Student: What is the target?

Tutor: Pseudoazurin, a small copper-containing electron carrier, here from Alphaproteobacteria.

Student: These are the starting sequences.

Target: MIRTLTTSVALATLLAGAAFAETFEVQMLNKGSDGERMVFEPAFIQAAPGDTIKFIASDKGHNAETAKGMLPDGAEPFKGKINEEIEVTLDTEGVYGVICKPHYAMGMVMTIAVGDVEIPEDFLEGRVPKKAKARFTAQLENF

Binder, a 65-residue minibinder: QEELEEAIEEFIFDVEDMIDNVREMIKEDGGDKKQIRNVVDQNLEALKEELEELIELLEEEEEEQ

Predicted complex (target, then binder):
Amino acid sequence: MIRTLTTSVALATLLAGAAFAETFEVQMLNKGSDGERMVFEPAFIQAAPGDTIKFIASDKGHNAETAKGMLPDGAEPFKGKINEEIEVTLDTEGVYGVICKPHYAMGMVMTIAVGDVEIPEDFLEGRVPKKAKARFTAQLENF
Amino acid sequence: QEELEEAIEEFIFDVEDMIDNVREMIKEDGGDKKQIRNVVDQNLEALKEELEELIELLEEEEEEQ
């Protein structure tokens, strides 16, 4: 019993440390596992403040950047160059729309929720290409 | 028909947005011709698919008359 308690305390300490920040990897792909063209995988991430998103240039010709008007107030926008693998740490709670700029019209978009948040009512009311709007809409069903 | 007119305006908006996005990529990327060609070709194919959907809508309205 005493040895079991000591092991449990050590594991709890490790888990508590790991729960402070996570890194999520997102692939930028010409073709996703579901057969869709020009995608981020995963297309939806539930993160916590302080988590990091790493964008992997799995295929050439893509970047990752925040869509205009699709980030929480006070959050800093980010914009990678084409083929650049960026790492972004997200501290501000809210919903982030992330796009590949050259393929935005083809629907290359993803959504990141930071914290336990609700979708802003006007999230999709800006100028959003038809296919991108459809993909965002599907991603927002995760809320 | 209003549904057809809305589809036409959506198509025009998507064409304009695609042009703007490709223009920005060219400005930022510094003229990598092979990459520019591939991205432009991919976007043109997507526009063609959208146009085919618009044409199908137009053909459906002609059959109903």

Where is the site?

Tutor: The binder's two helices face target loops carrying R37, M38, K79, I82, K101 to H103 and R127 to P129, plus helical residues including M106 and K130. All structures and outcomes here are computed, not measured. Each trial swaps binder residues in the best design so far, called the template.

Student: Is binding lost with E49K?

Tutor: No, it's predicted to be preserved. E49, on helix 2, forms a salt bridge with the target's R37, while lysine finds no lasting partner. That bridge seems dispensable. With no gain, the starting design remains the template.

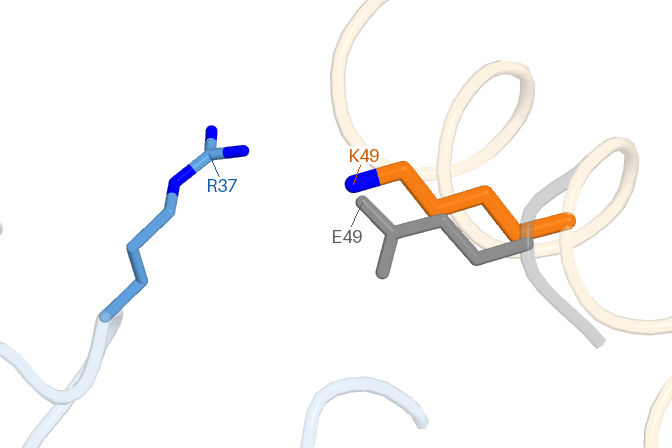
E49K beside the target's R37, with the old side chain gray, the new one orange and target residues blue. Here and below, any dashes link polar atoms that lie close in one sampled model; a bond that most other predictions lack is treated as absent in the text.

Student: Briefly: E10K and binding?

Tutor: Predicted to impair it. E10, on helix 1, only grazes the target's K130, yet the lysine variant cannot be placed reliably. Putting a positive charge near another may be the trouble. We keep E10.

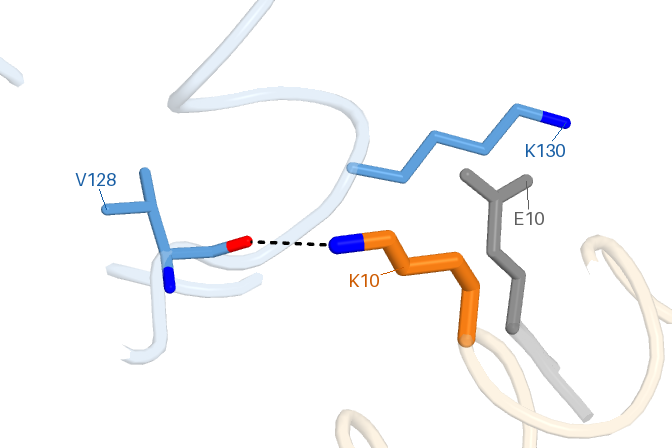
E10K with the target's V128 and K130.

Student: Describe how the V39D variant binds compared with the template.

Tutor: It is predicted to bind more weakly. V39, on helix 2, rests against the target's P102, and with aspartate the binder's position becomes uncertain. A carboxylate probably pays to shed its water and gets little back from a nonpolar proline ring. Valine stays.

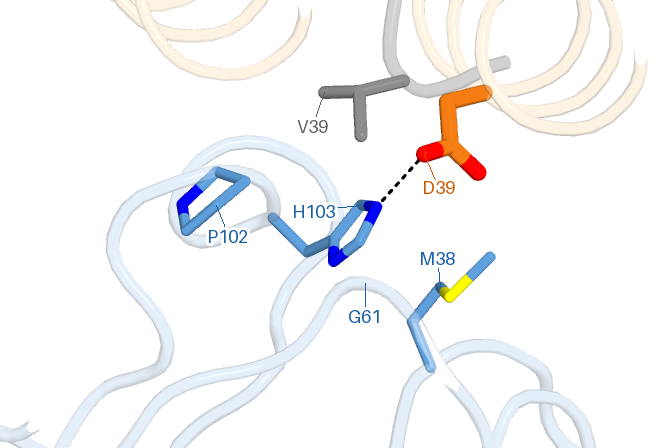
V39D with the target's M38, G61, P102 and H103.

Student: Verdict on E24D?

Tutor: Neutral, by prediction. E24, on helix 1, hardly reaches the target's K101, whereas aspartate forms a salt bridge with it. Meanwhile the binder's E16 loses its bridge to the target's R127, so the changes may cancel. The template is unchanged.

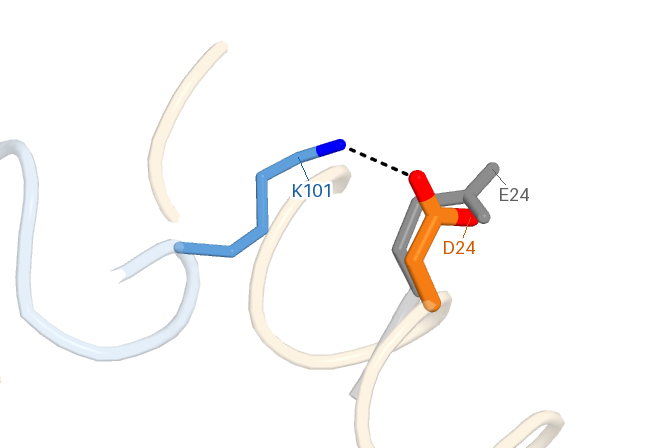
E24D beside the target's K101.

Student: Can Q42G be regarded as beneficial for engaging the target?

Tutor: No, it is predicted to be detrimental. Q42, on helix 2, lies against the target's M38 and M106 and hydrogen-bonds to its H103. The glycine variant yields no trustworthy complex. Glycine has no side chain for those contacts and may also loosen the helix, so we keep glutamine.

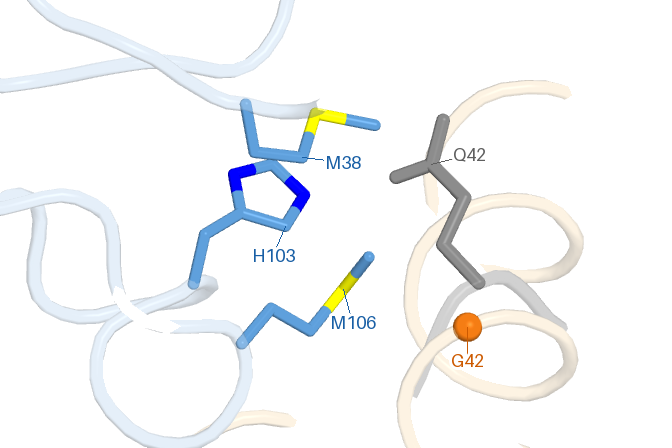
Q42G with the target's M38, H103 and M106.

Student: Does A46F cost any binding?

Tutor: No, the prediction is a gain. On helix 2, alanine reaches only the target's M106, while phenylalanine spreads across A105, M106 and K131. The ring plausibly covers nonpolar surface that a methyl group leaves open. That seems to outweigh the binder's Q42 and N43 losing touch with M106, and its E53 losing a salt bridge to the target's K130. A46F enters the template.

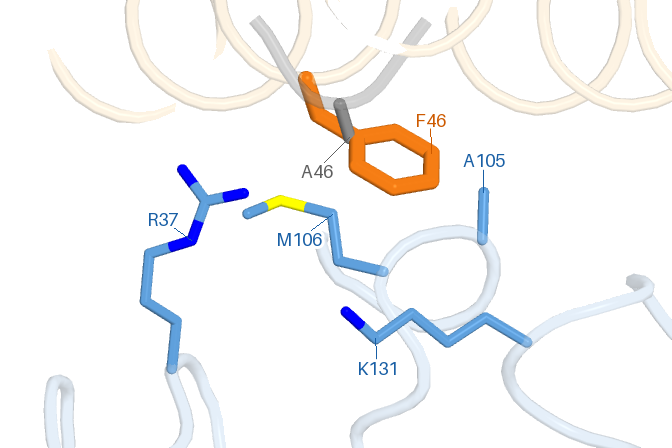
A46F with the target's R37, A105, M106 and K131.

Student: In brief, what do E24S and E28L together do to binding?

Tutor: They are predicted to impair it. In this template, the binder's E24 forms a salt bridge with the target's K79, and serine merely touches the target's K101 instead. In the binder's loop, leucine at 28 leans on K79, which glutamate only brushed. Removing acids near these lysines may be costly, but neither swap can be blamed separately. Both are dropped.

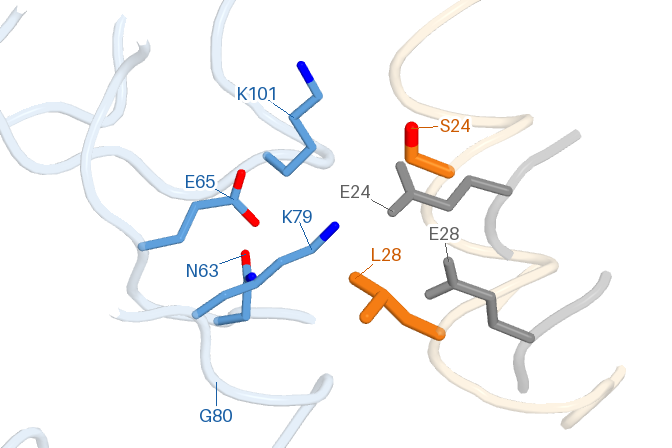
E24S and E28L with target residues including E65, K79 and K101.

Student: How does the variant with Q42L and E45M compare with the template?

Tutor: It is expected to bind far more weakly, and no dependable arrangement emerges. Leucine cannot make the hydrogen bond from the binder's Q42 to the target's H103, while E45, also on helix 2, had only marginal contact with the target's R37. That makes Q42L the likelier culprit, though the pair doesn't prove it. Neither is kept.

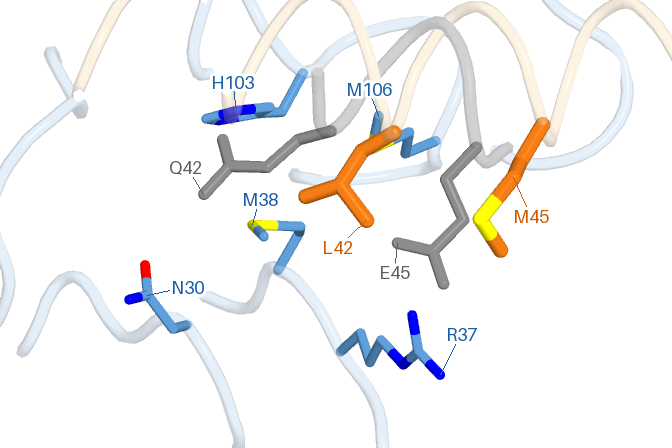
Q42L and E45M with target residues including R37, M38 and H103.

Student: Your verdict on E45Y?

Tutor: Detrimental, in the prediction. Tyrosine skims the target's R37 just as glutamate does, so the ring adds little. Elsewhere, the binder's N21 loses a hydrogen bond to the target's K101, and its N43 regains the target's M106. The contacts don't clearly explain the decline. E45 stays.

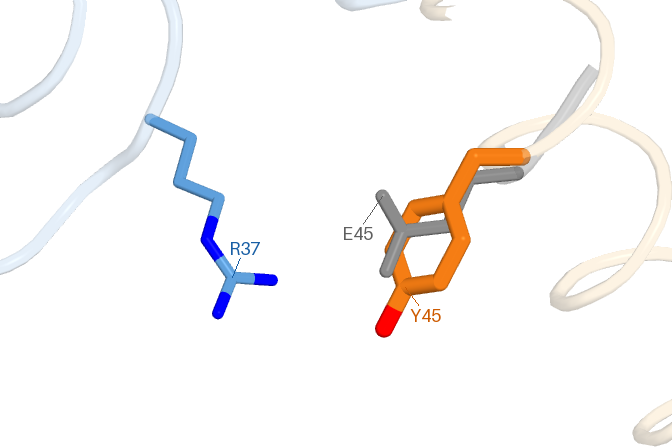
E45Y beside the target's R37.

Student: Can D29Q be counted as beneficial?

Tutor: No, it is predicted to be inconsequential. D29, in the binder's loop, has no stable partner, and the longer glutamine reaches the target's I82. But the binder's N21 loses contacts with the target's K101 and P102, among other shifts. An added contact need not be a net gain, and the template stands.

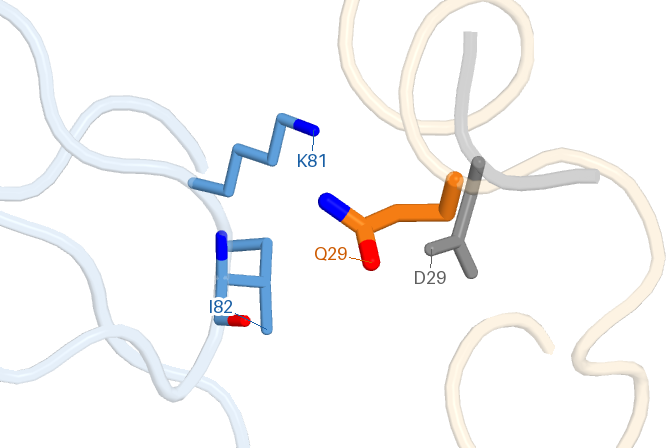
D29Q with the target's K81 and I82.

Student: Is binding lost with F13Y and N21A together?

Tutor: No, it's predicted to improve. Both sit on helix 1. F13 lies along the target's R127, V128 and P129, while tyrosine retains only R127. N21 hydrogen-bonds to the target's K101 and touches P102, while alanine simply rests against K101. The binder's D17 gains a salt bridge to R127. With the swapped residues losing contacts, the gain isn't obvious. Alanine may steady the helix, but neither swap can take sole credit. Both join A46F in the template.

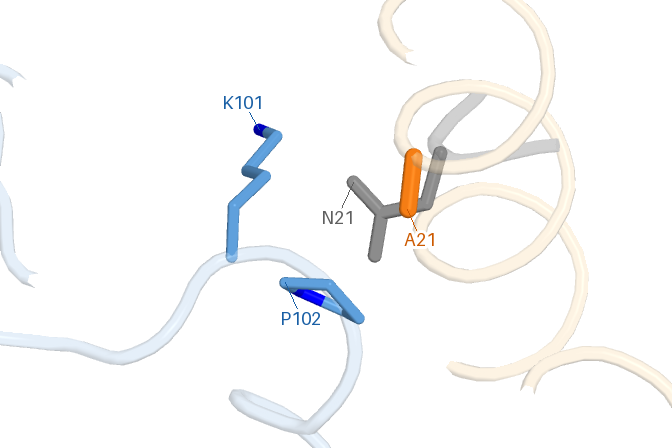
N21A with the target's K101 and P102.

Student: Briefly, the effect of Q42M on binding?

Tutor: Predicted to impair it severely. Methionine still meets the target's M38 and lies against H103, but glutamine's hydrogen bond to that histidine is gone. Filling the space is apparently not enough without the polar amide. Q42 stays.

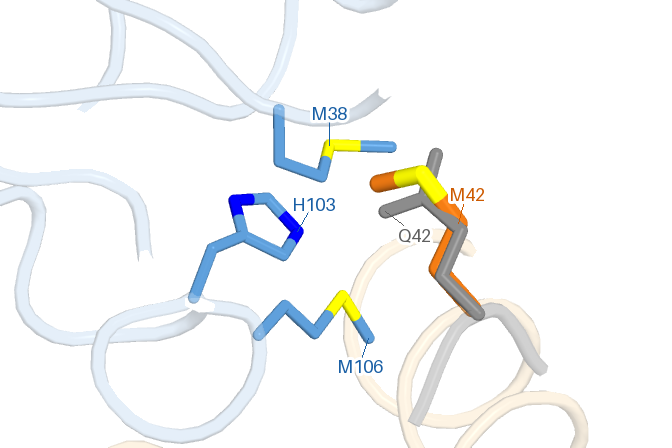
Q42M with the target's M38, H103 and M106.

Student: Describe the M25A variant's binding relative to the template.

Tutor: It is predicted to be much weaker. M25, on helix 1, nestles against the target's I82, which alanine is too short to reach. The binder's E28 shifts toward I82 and gives up its salt bridge with the target's K79. A long nonpolar side chain seems to hold this edge in place, so methionine remains.

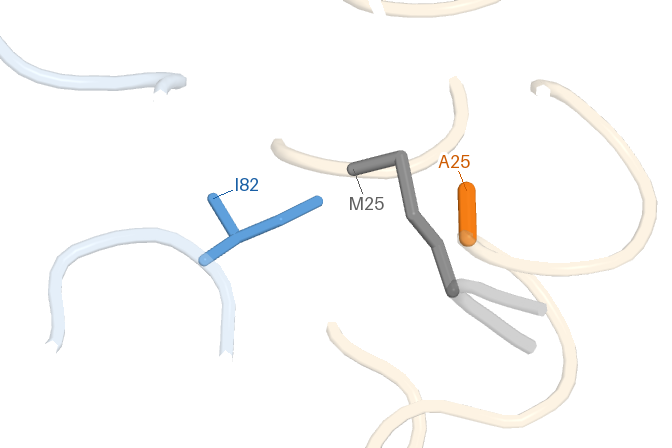
M25A beside the target's I82.

Student: Verdict on V39A with Q42R?

Tutor: Strongly detrimental, as computed. Alanine loses valine's contact with the target's P102. Arginine still touches the target's M38 but lacks the hydrogen bond to H103. Either loss could matter, and a new salt bridge from the binder's D20 to the target's K101 doesn't rescue the pair. We keep neither.

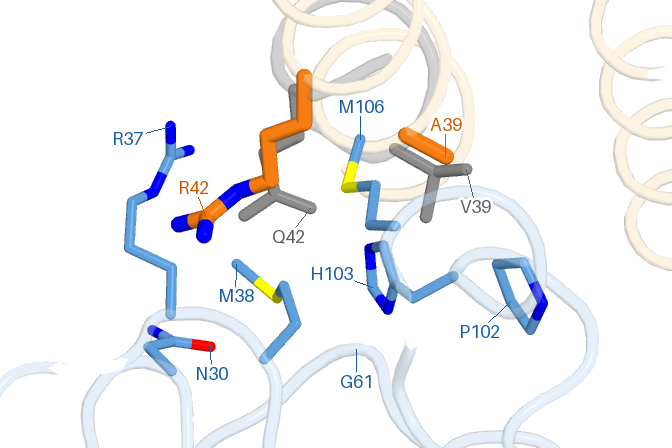
Q42R and V39A with target residues including M38, P102 and H103.

Student: Can E28F with V39K be regarded as beneficial?

Tutor: No, the pair is predicted to be highly detrimental, with no reliable placement on the target. Phenylalanine cannot reproduce E28's salt bridge to the target's K79, and lysine brings a charge to where valine meets the target's P102. This echoes V39D, though E28F may share the blame. The template is unchanged.

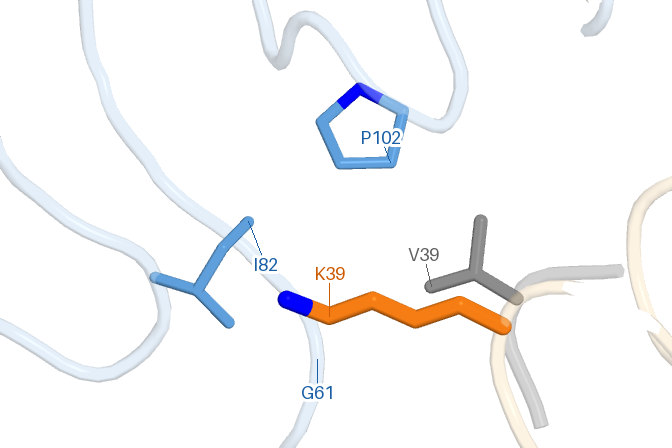
V39K, laid onto the earlier design's pose, with the target's G61, I82 and P102.

Student: Is any binding lost with Q42N?

Tutor: Yes, predicted binding declines. Asparagine keeps the amide and the contact with the target's M38, but not the hydrogen bond to H103. Being one carbon shorter, it probably cannot reach, which suggests that length matters as well as chemistry. Glutamine stays.

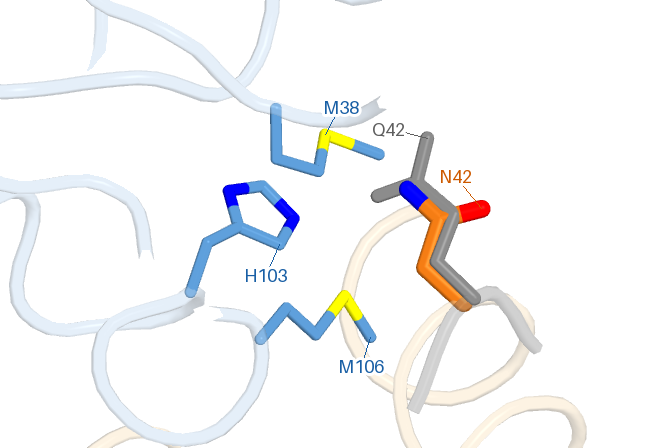
Q42N with the target's M38, H103 and M106.

Student: Briefly: D17V and binding?

Tutor: Predicted to improve it. On helix 1, aspartate forms a salt bridge with the target's R127, whereas valine tucks against Y104, A105 and P129. The binder's Y13 also gains a hydrogen bond to the backbone of R127 and contact with the target's V128. Covering this largely nonpolar patch seems worth more than the bridge. D17V joins the template.

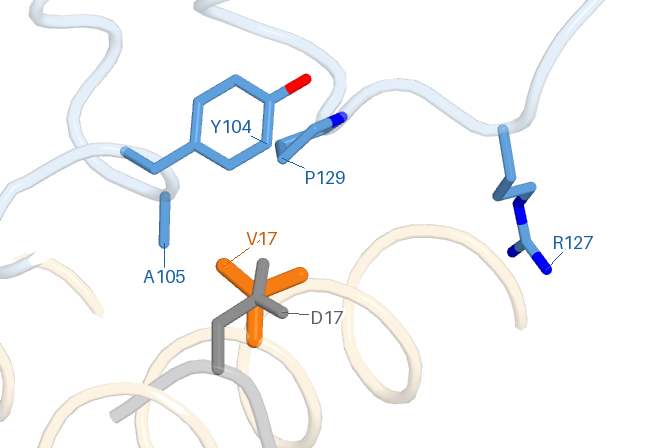
D17V with the target's Y104, A105, R127 and P129.

Student: Which design is best overall?

Tutor: The one carrying F13Y, D17V, N21A and A46F. Its interface is modelled with confidence, and it is predicted to bind far better than the start.

Final binder: QEELEEAIEEFIYDVEVMIDAVREMIKEDGGDKKQIRNVVDQNLEFLKEELEELIELLEEEEEEQ

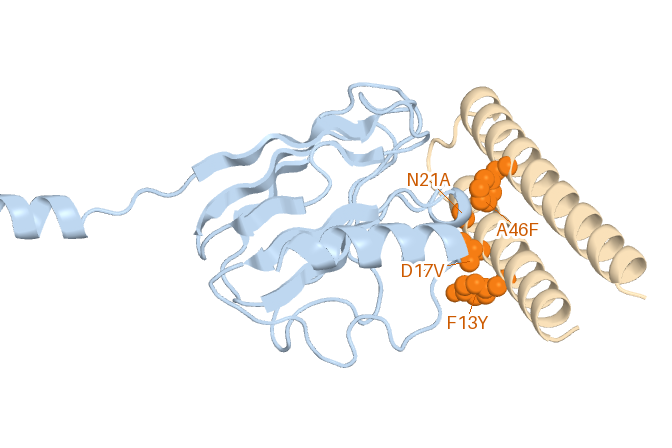
The final complex, with the target pale blue, the binder pale orange and side chains that differ from the start as orange spheres.

Student: What does this target want from a binder?

Tutor: The predictions favor nonpolar side chains on its nonpolar patches: valine at binder position 17 against the target's Y104, A105 and P129, phenylalanine at 46 across A105, M106 and K131, methionine at 25 on I82, and valine at 39 on P102. They favor glutamine at 42, whose length and amide suit the target's H103. Tyrosine at 13, along the target's R127 to P129, and alanine at 21, beside K101, are supported only as a pair.

Around these, acids at binder positions 10, 20 and 24 pair with target lysines, though a salt bridge can be expendable, as at 17 and 49. The predictions argue against replacing the binder's Q42, shortening M25, putting a charge at 39, lysine at 10 or tyrosine at 45, and removing the acids at 24 and 28 together.